Mutating a nanobody against a putative lactose-specific phosphotransferase enzyme IIA component

The target, a putative lactose-specific phosphotransferase enzyme IIA component from Amygdalobacter: MDDLELIFCQIIAQAGTAKSNYIEAMRCAREADFAKAESLINEANPAFMKAHEAHRELLVKEADGEKIPFSLLLMHAEDQLNSAEIFKTISEETLATMCTLLAKK

The starting nanobody, numbered sequentially along the chain: QVQLVESGGGLVQPGGRLRLSCAASGFTFKYAALQWYRQSPGTERELVAAIIWYTGETDYGDSVKGRFTISRDNAKTTVYLEMNSLKPEDTATYYCSARYGYTEYWGRGTQVTVSS

Co-folded model of the target and the binder:
Amino acid sequence: MDDLELIFCQIIAQAGTAKSNYIEAMRCAREADFAKAESLINEANPAFMKAHEAHRELLVKEADGEKIPFSLLLMHAEDQLNSAEIFKTISEETLATMCTLLAKK
Amino acid sequence: QVQLVESGGGLVQPGGRLRLSCAASGFTFKYAALQWYRQSPGTERELVAAIIWYTGETDYGDSVKGRFTISRDNAKTTVYLEMNSLKPEDTATYYCSARYGYTEYWGRGTQVTVSS
């Protein structure tokens, strides 16, 4: 496995872990289990940051003149990272919304 | 364990002012609502003010709106209730509470007495 493919796979794996935890956090928030929901977000955040760190390695390689070839694996890595970022935001907003609604009761 | 410790209660004359504090400890409460309730003997517990920790959004009971201000200290996990233009009707035991999902935590209360 070449160095680029290792980086792509790391992005996919870390983004996938983060997404899974963000989604499960929203399910816990629906059940008002905020302790578990917040724990899942806190667990997801390091994986999300690792995916971003791996992605930054690609940017550094490109800035150093390395040509990053197009591939479906690269497209999947980019797609998964963006998806993880979206779910991070949505999970946090879901908890804030539930907190506001429960507080008004 | 989560603990809520109220302080700052006491005796004050009508028209006076008082500041209550609620020190919260235990788990971080990013998505918690911190609240002040009050209760006089023979009455039901009344919501006085609430603040959503994450957003900073506040809400007030009708009887205290414009006179009381709830706030928080980001660094100390502490909630404050600034009480101005105090009236004898404000005499009550004031309780700090935290709502975190369906779980509610309560302090022991602090007495506020407004009397001539």

Every structure and outcome here is a model's prediction of the interface, not a lab measurement.

After leucine goes in place of the binder's Tyr102 in CDR3, the binder is predicted to bind tighter. The tyrosine rests against target Ala32 and Leu102, while the leucine keeps only Ala32, so the contacts don't explain the gain. This candidate becomes the running best.

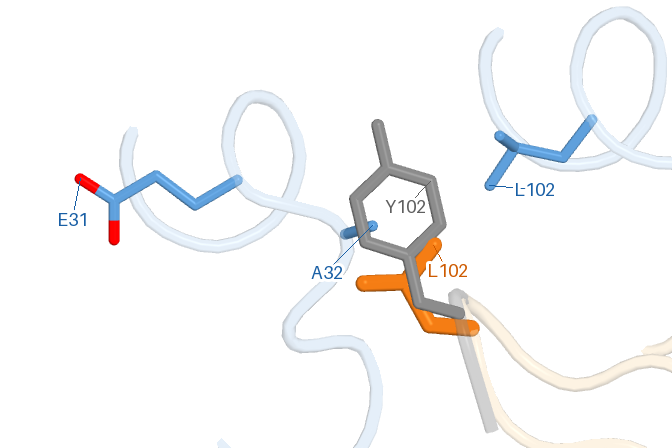
Leucine in place of Tyr102, with the old side chain gray, the new one orange, and target Glu31, Ala32 and Leu102 blue. Each close-up shows one of several predicted models, with close polar atoms joined by dashes; only those that persist from model to model count as bonds in the text.

What arginine in place of Tyr31 (CDR1) and proline in place of Gly101 (CDR3) do, basically, is sharply reduce predicted binding. Tyr31 lies against target Phe34, Glu38, Glu92 and Leu95, and Gly101 grazes target Ala32, Phe34 and Leu102. The model cannot place this candidate reliably. Either losing the ring or stiffening the loop could be responsible, and neither mutation is kept.

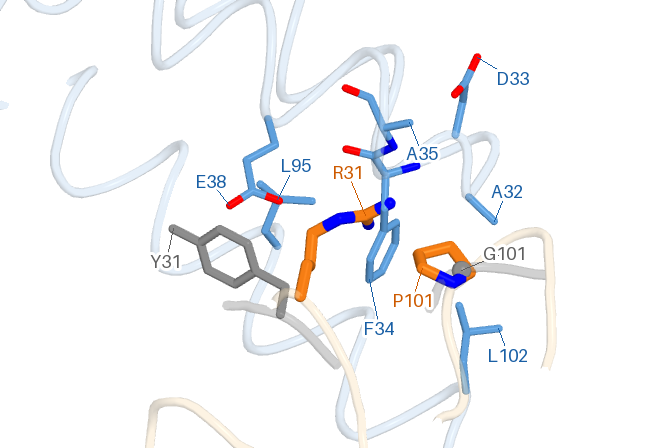
Arginine in place of Tyr31 and proline in place of Gly101, laid onto the earlier pose near target Phe34, Glu38 and Leu95.

The candidate with serine in place of Thr28 in CDR1 is predicted to be affinity-enhancing. Threonine only brushes target Glu38, whereas serine hydrogen-bonds to it, perhaps because the hydroxyl turns more freely without a neighboring methyl. Binder Gln35 loses its hydrogen bond to the backbone of target Ala103, but this is still the new running best.

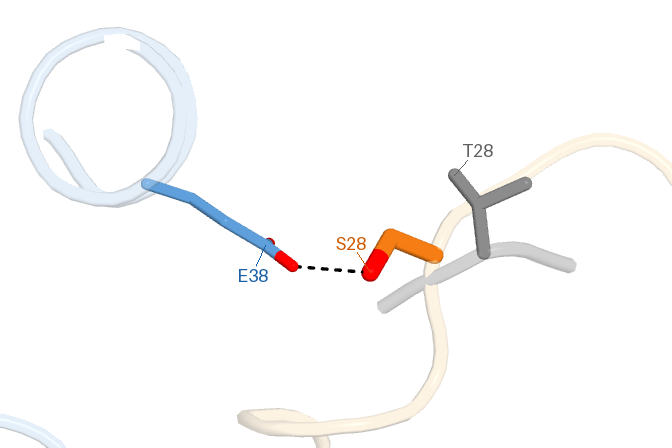
Serine in place of Thr28, beside target Glu38.

Once leucine is in place of Ser28 and arginine in place of Lys30, both in CDR1, the modelled interaction is badly undermined. In the running best, Ser28 bonds to target Glu38 and Lys30 forms a salt bridge with target Glu92. No convincing pose emerges now. Leucine cannot supply serine's hydrogen bond, though the pair doesn't isolate that as the cause. Both are dropped.

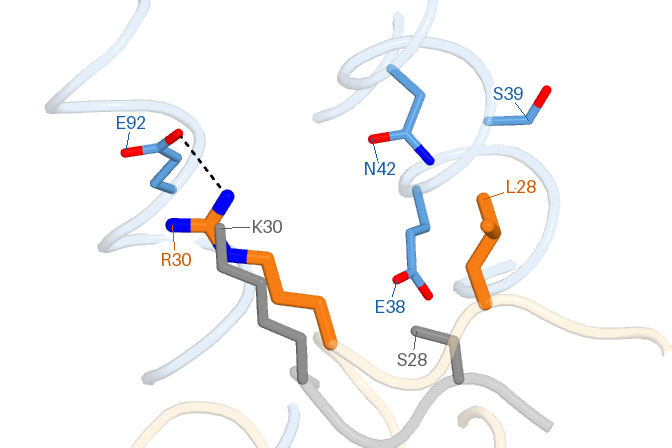
Leucine in place of Ser28 and arginine in place of Lys30, near target Glu38 and Glu92.

After aspartate goes in place of both Thr55 (CDR2) and Glu104 (CDR3), the binder is expected to bind tighter. Position 55 gives up a glancing touch on target Ala96, and position 104 has no lasting contact before or after. Binder Tyr54 gains a hydrogen bond to target Glu93, so the benefit may be indirect. Both mutations carry forward.

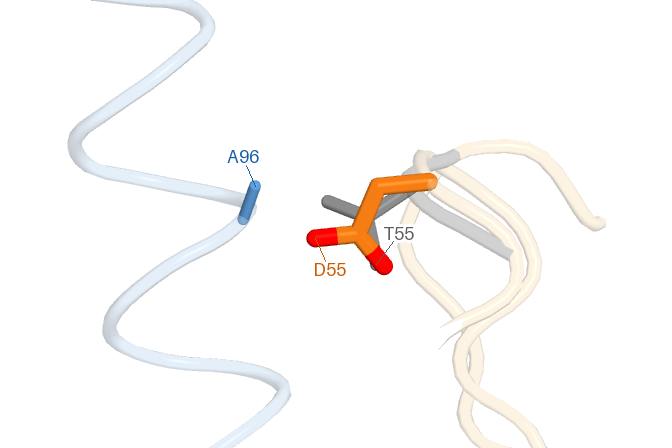
Aspartate in place of Thr55, near target Ala96.

What leucine in place of both Phe29 (CDR1) and Tyr54 (CDR2) does is boost predicted binding. Position 29 stays clear of the target. Tyr54 sits against target Glu92, Glu93 and Ala96 and hydrogen-bonds to Glu93, whereas leucine just skims Ala96. Binder Lys30 and Tyr31 also let go of Glu92. These losses don't account for the improvement, but the pair joins the running best.

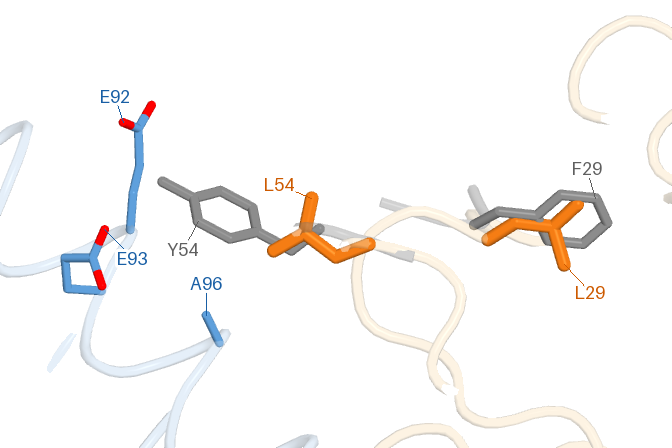
Leucine in place of Phe29 and Tyr54, with target Glu92, Glu93 and Ala96.

The candidate with phenylalanine in place of Leu102 and aspartate in place of Thr103, both in the binder's CDR3, is computed to be affinity-enhancing. Phenylalanine keeps the packing and backbone-to-backbone hydrogen bond that leucine now has with target Ala32, and its broader ring also reaches Asp33 in the same target loop. Position 103 holds no contact either way, while binder Ile52 settles against target Thr100 and Ala103. The added packing may help, though neither mutation can be credited alone. Both are kept.

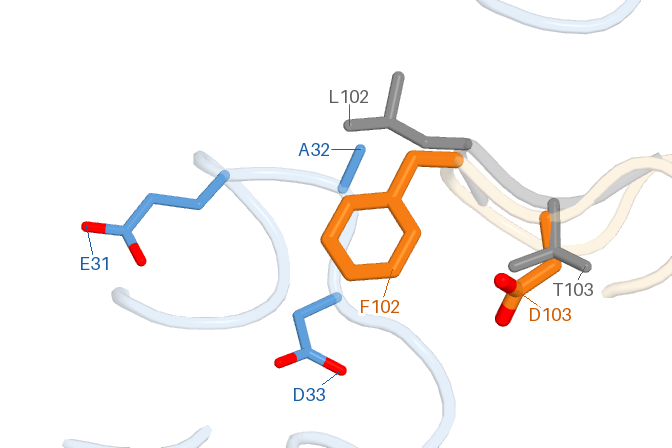
Phenylalanine in place of Leu102 and aspartate in place of Thr103, by target Glu31, Ala32 and Asp33.

Once arginine is in place of Ser28 and tryptophan in place of Ala33, both in CDR1, the predicted interaction is much weaker. Arginine trades serine's hydrogen bond for a salt bridge with target Glu38. Tryptophan presses on target Ala103, where alanine only grazes it and Cys99. However, binder Ile52 leaves target Thr100, and binder Tyr100 loses its bond to the backbone of target Phe34. The added bulk may shift the nanobody, and the running best stands.

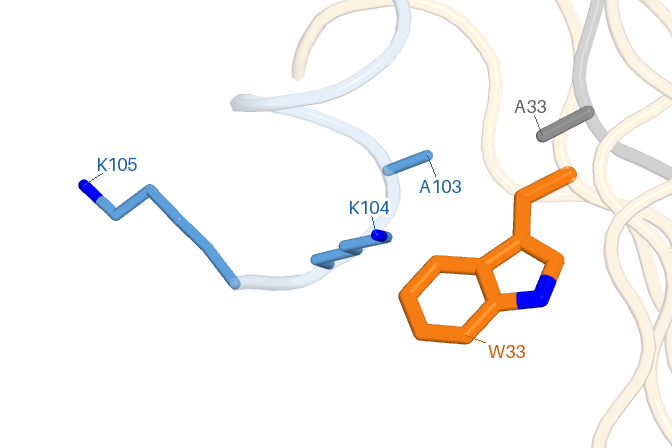
Tryptophan in place of Ala33, near target Ala103, Lys104 and Lys105.

After asparagine goes in place of Ser28, the binder is predicted to bind far more loosely. Asparagine still hydrogen-bonds to target Glu38 and also leans on it, while binder Phe102 shifts from target Asp33 to target Leu102. That hardly explains so large a drop, but everything tried here that is bigger than serine has fared worse, suggesting a size limit. Serine stays.

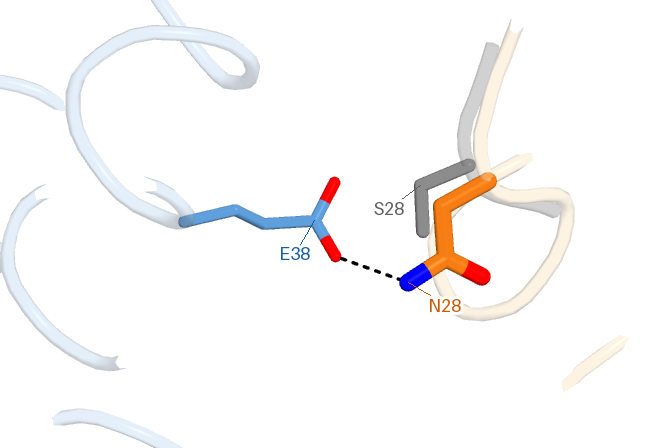
Asparagine in place of Ser28, beside target Glu38.

What isoleucine in place of Tyr100 in CDR3 does, basically, is slash predicted binding. The tyrosine covers target Phe34, Ala35 and Glu38, hydrogen-bonding to the Phe34 backbone and to Glu38. Isoleucine, shorter and without a hydroxyl, scarcely reaches Phe34. Binder Tyr31 also loses target Ala96, and binder Phe102 loses target Asp33 and its backbone bond to Ala32. Tyr100 seems to anchor its neighbors, and it stays.

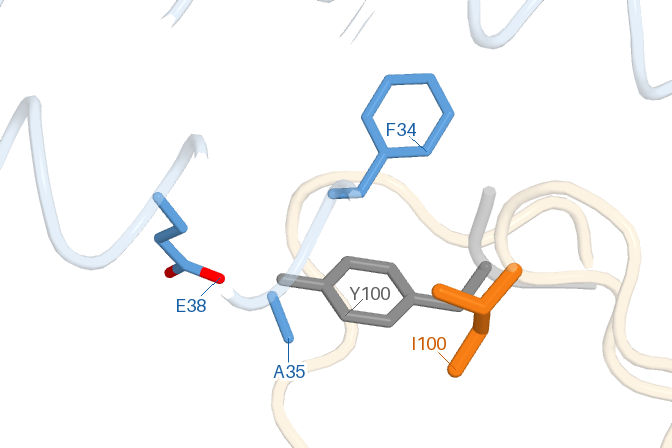
Isoleucine in place of Tyr100, facing target Phe34, Ala35 and Glu38.

The candidate with tryptophan in place of Tyr31 (CDR1) and tyrosine in place of Arg99 (CDR3) is modelled as strongly affinity-lowering. In the running best, Tyr31 nestles against target Phe34, Glu38, Leu95 and Ala96, and Arg99 only brushes target Leu102. This candidate has no dependable pose. The larger ring may not fit at 31, though either mutation could be at fault. Neither is kept.

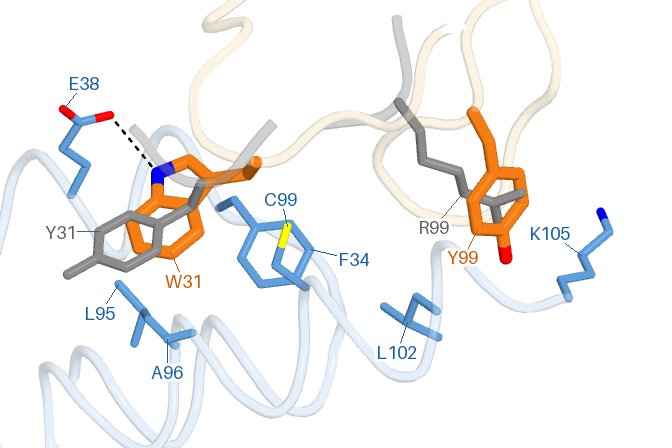
Tryptophan in place of Tyr31 and tyrosine in place of Arg99, near target Phe34, Glu38, Leu95 and Leu102.

Once valine is in place of Tyr100 and alanine in place of Gly101 in CDR3, the computed interaction is severely undermined, and the docking becomes uncertain. Valine, like isoleucine, lacks the reach and hydroxyl that tyrosine brings to target Phe34 and Glu38. That may be enough to explain it, so alanine's own effect is unknown. Both are discarded.

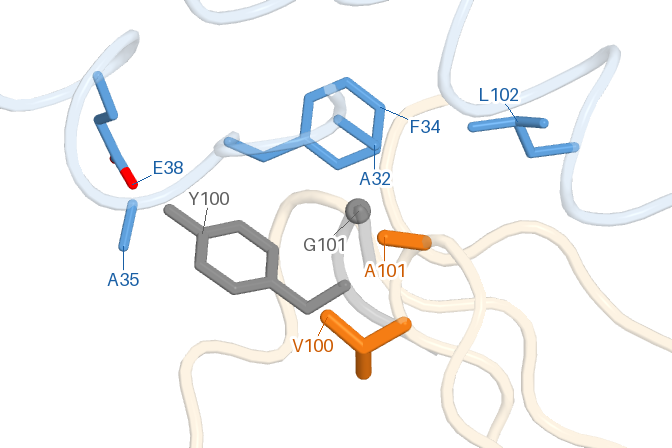
Valine in place of Tyr100 and alanine in place of Gly101, near target Ala32, Phe34 and Glu38.

After isoleucine goes in place of Ala33 in CDR1, the binder is expected to bind about as before. Alanine's light touch on target Cys99 and Ala103 becomes real packing on target Leu102 and Ala103, but binder Ile52 loses target Thr100. The changes may cancel, and the running best keeps alanine.

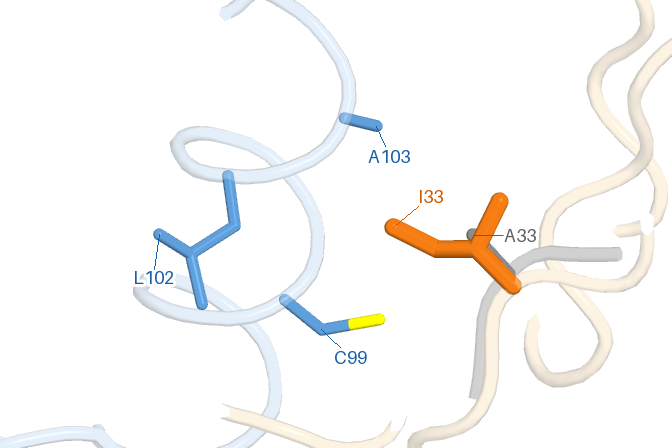
Isoleucine in place of Ala33, with target Cys99, Leu102 and Ala103.

What arginine in place of Tyr31 (CDR1) and phenylalanine in place of Tyr100 (CDR3) do is greatly reduce predicted binding. The model finds no trustworthy placement. Both tyrosines ordinarily lie against target Phe34 and Glu38. Arginine may be a poor match for the greasy part of that patch, and phenylalanine lacks a hydroxyl, but their effects can't be separated. The tyrosines stay.

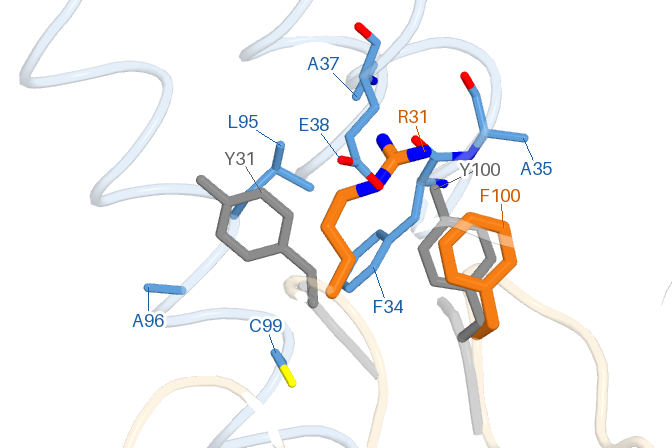
Arginine in place of Tyr31 and phenylalanine in place of Tyr100, laid onto the earlier pose near target Phe34, Glu38 and Leu95.

The candidate with tyrosine in place of Phe102 in CDR3 is predicted to be roughly affinity-preserving. It keeps the contacts with target Ala32 and Asp33 and adds a hydrogen bond to Asp33, while binder Ile52 slides from target Thr100 and Ala103 to Cys99. The new bond brings no evident net gain, so phenylalanine stays.

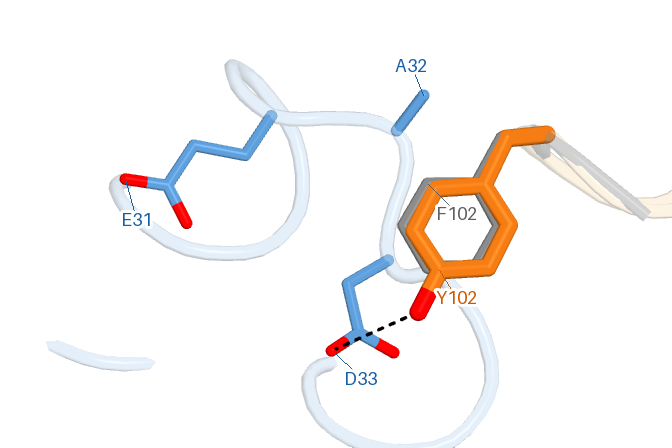
Tyrosine in place of Phe102, by target Glu31, Ala32 and Asp33.

Once arginine is in place of Lys30 in CDR1, the modelled interaction is about the same as in the running best. Both positive side chains merely skim target Glu38, so little changes and lysine stays. This casts suspicion on leucine at 28 in the earlier pairing, although Lys30 had a salt bridge to lose then.

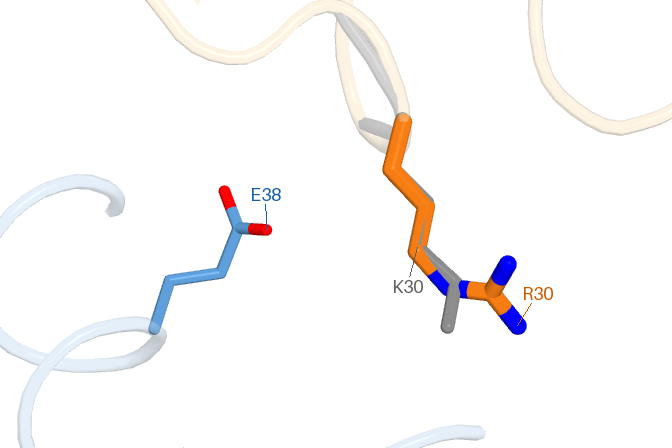
Arginine in place of Lys30, near target Glu38.

After serine goes in place of Ile52 (CDR2) and methionine in place of Phe102 (CDR3), the binder is predicted to bind much more loosely. Methionine keeps phenylalanine's contacts with target Ala32 and Asp33. Serine gives up isoleucine's packing on target Thr100 and Ala103 and only grazes Cys99. That makes position 52 the likelier cause, though it isn't isolated. Neither mutation carries forward.

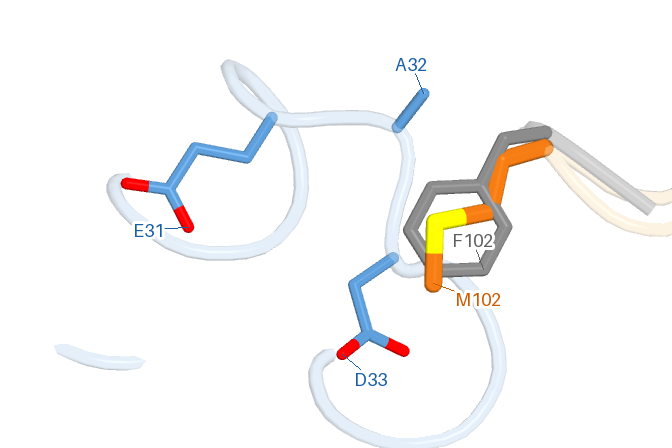
Methionine in place of Phe102, by target Glu31, Ala32 and Asp33.

What glycine in place of Tyr31 and glutamate in place of Ala33 do in CDR1 is cut predicted binding steeply, leaving no credible pose. Glycine removes the ring that covers target Phe34 and Leu95, and glutamate brings a charge where alanine faces uncharged target Cys99 and Ala103. Either could hurt, and both are dropped.

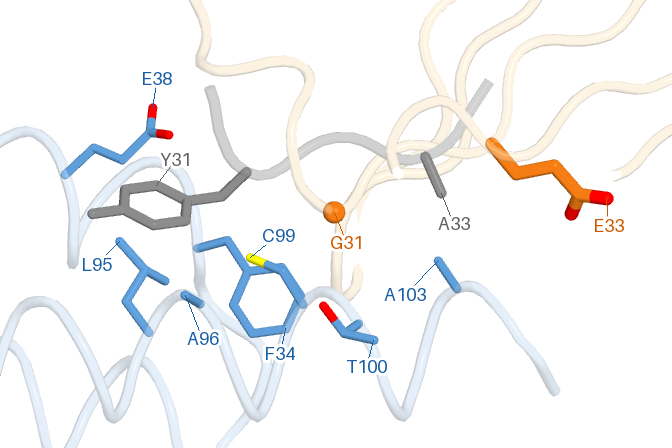
Glycine in place of Tyr31 and glutamate in place of Ala33, near target Phe34, Leu95, Cys99 and Ala103.

The candidate with tryptophan in place of Ile52 (CDR2) and asparagine in place of Tyr100 (CDR3) is computed to be strongly affinity-lowering. It cannot be docked with confidence. Tryptophan may crowd target Thr100 and Ala103, where isoleucine fits, and asparagine is probably too short to replace tyrosine across target Phe34, Ala35 and Glu38. The running best is unchanged.

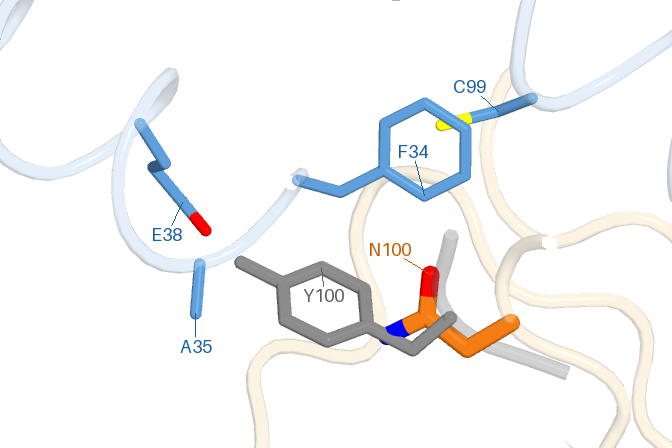
Asparagine in place of Tyr100, facing target Phe34, Ala35 and Glu38.

The overall best carries Ser28, Leu29, Leu54, Asp55, Phe102, Asp103 and Asp104. It has a confidently modelled interface and is predicted to bind far better than the starting nanobody.

Its sequence: QVQLVESGGGLVQPGGRLRLSCAASGFSLKYAALQWYRQSPGTERELVAAIIWLDGETDYGDSVKGRFTISRDNAKTTVYLEMNSLKPEDTATYYCSARYGFDDYWGRGTQVTVSS

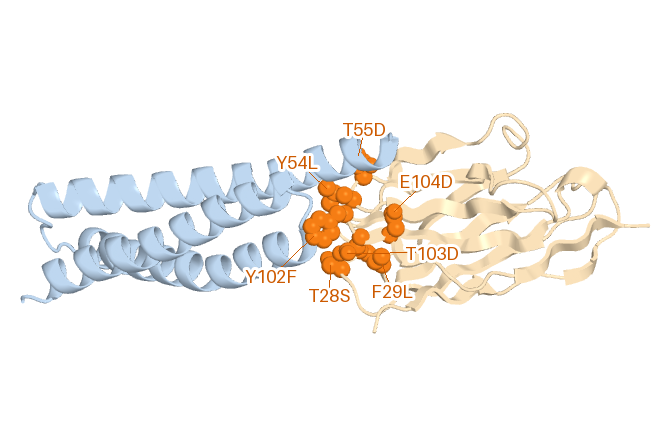
The final complex, with the target pale blue, the binder pale orange and the side chains that differ from the start as orange spheres.

The predictions favor a binder centered on the target's helical patch around Phe34 and Glu38. They want tyrosine at binder position 100 for both packing and hydrogen bonds, and a small serine at 28 bonding to Glu38. They also favor tyrosine at 31, reaching across to target Leu95 and Ala96, and a medium hydrophobic side chain such as isoleucine at 52, against target Thr100 and Ala103, although those positions were only changed in pairs. At 102, phenylalanine or tyrosine suits the target's Ala32 and Asp33 loop. Position 30 tolerates lysine or arginine, and 33 alanine or isoleucine.

The predictions argue against replacing the tyrosines at 31 and 100, enlarging 28, or making drastic size changes at 52. They also give no reason to chase contacts for their own sake, since an extra hydrogen bond or salt bridge can come with unchanged or much weaker predicted binding.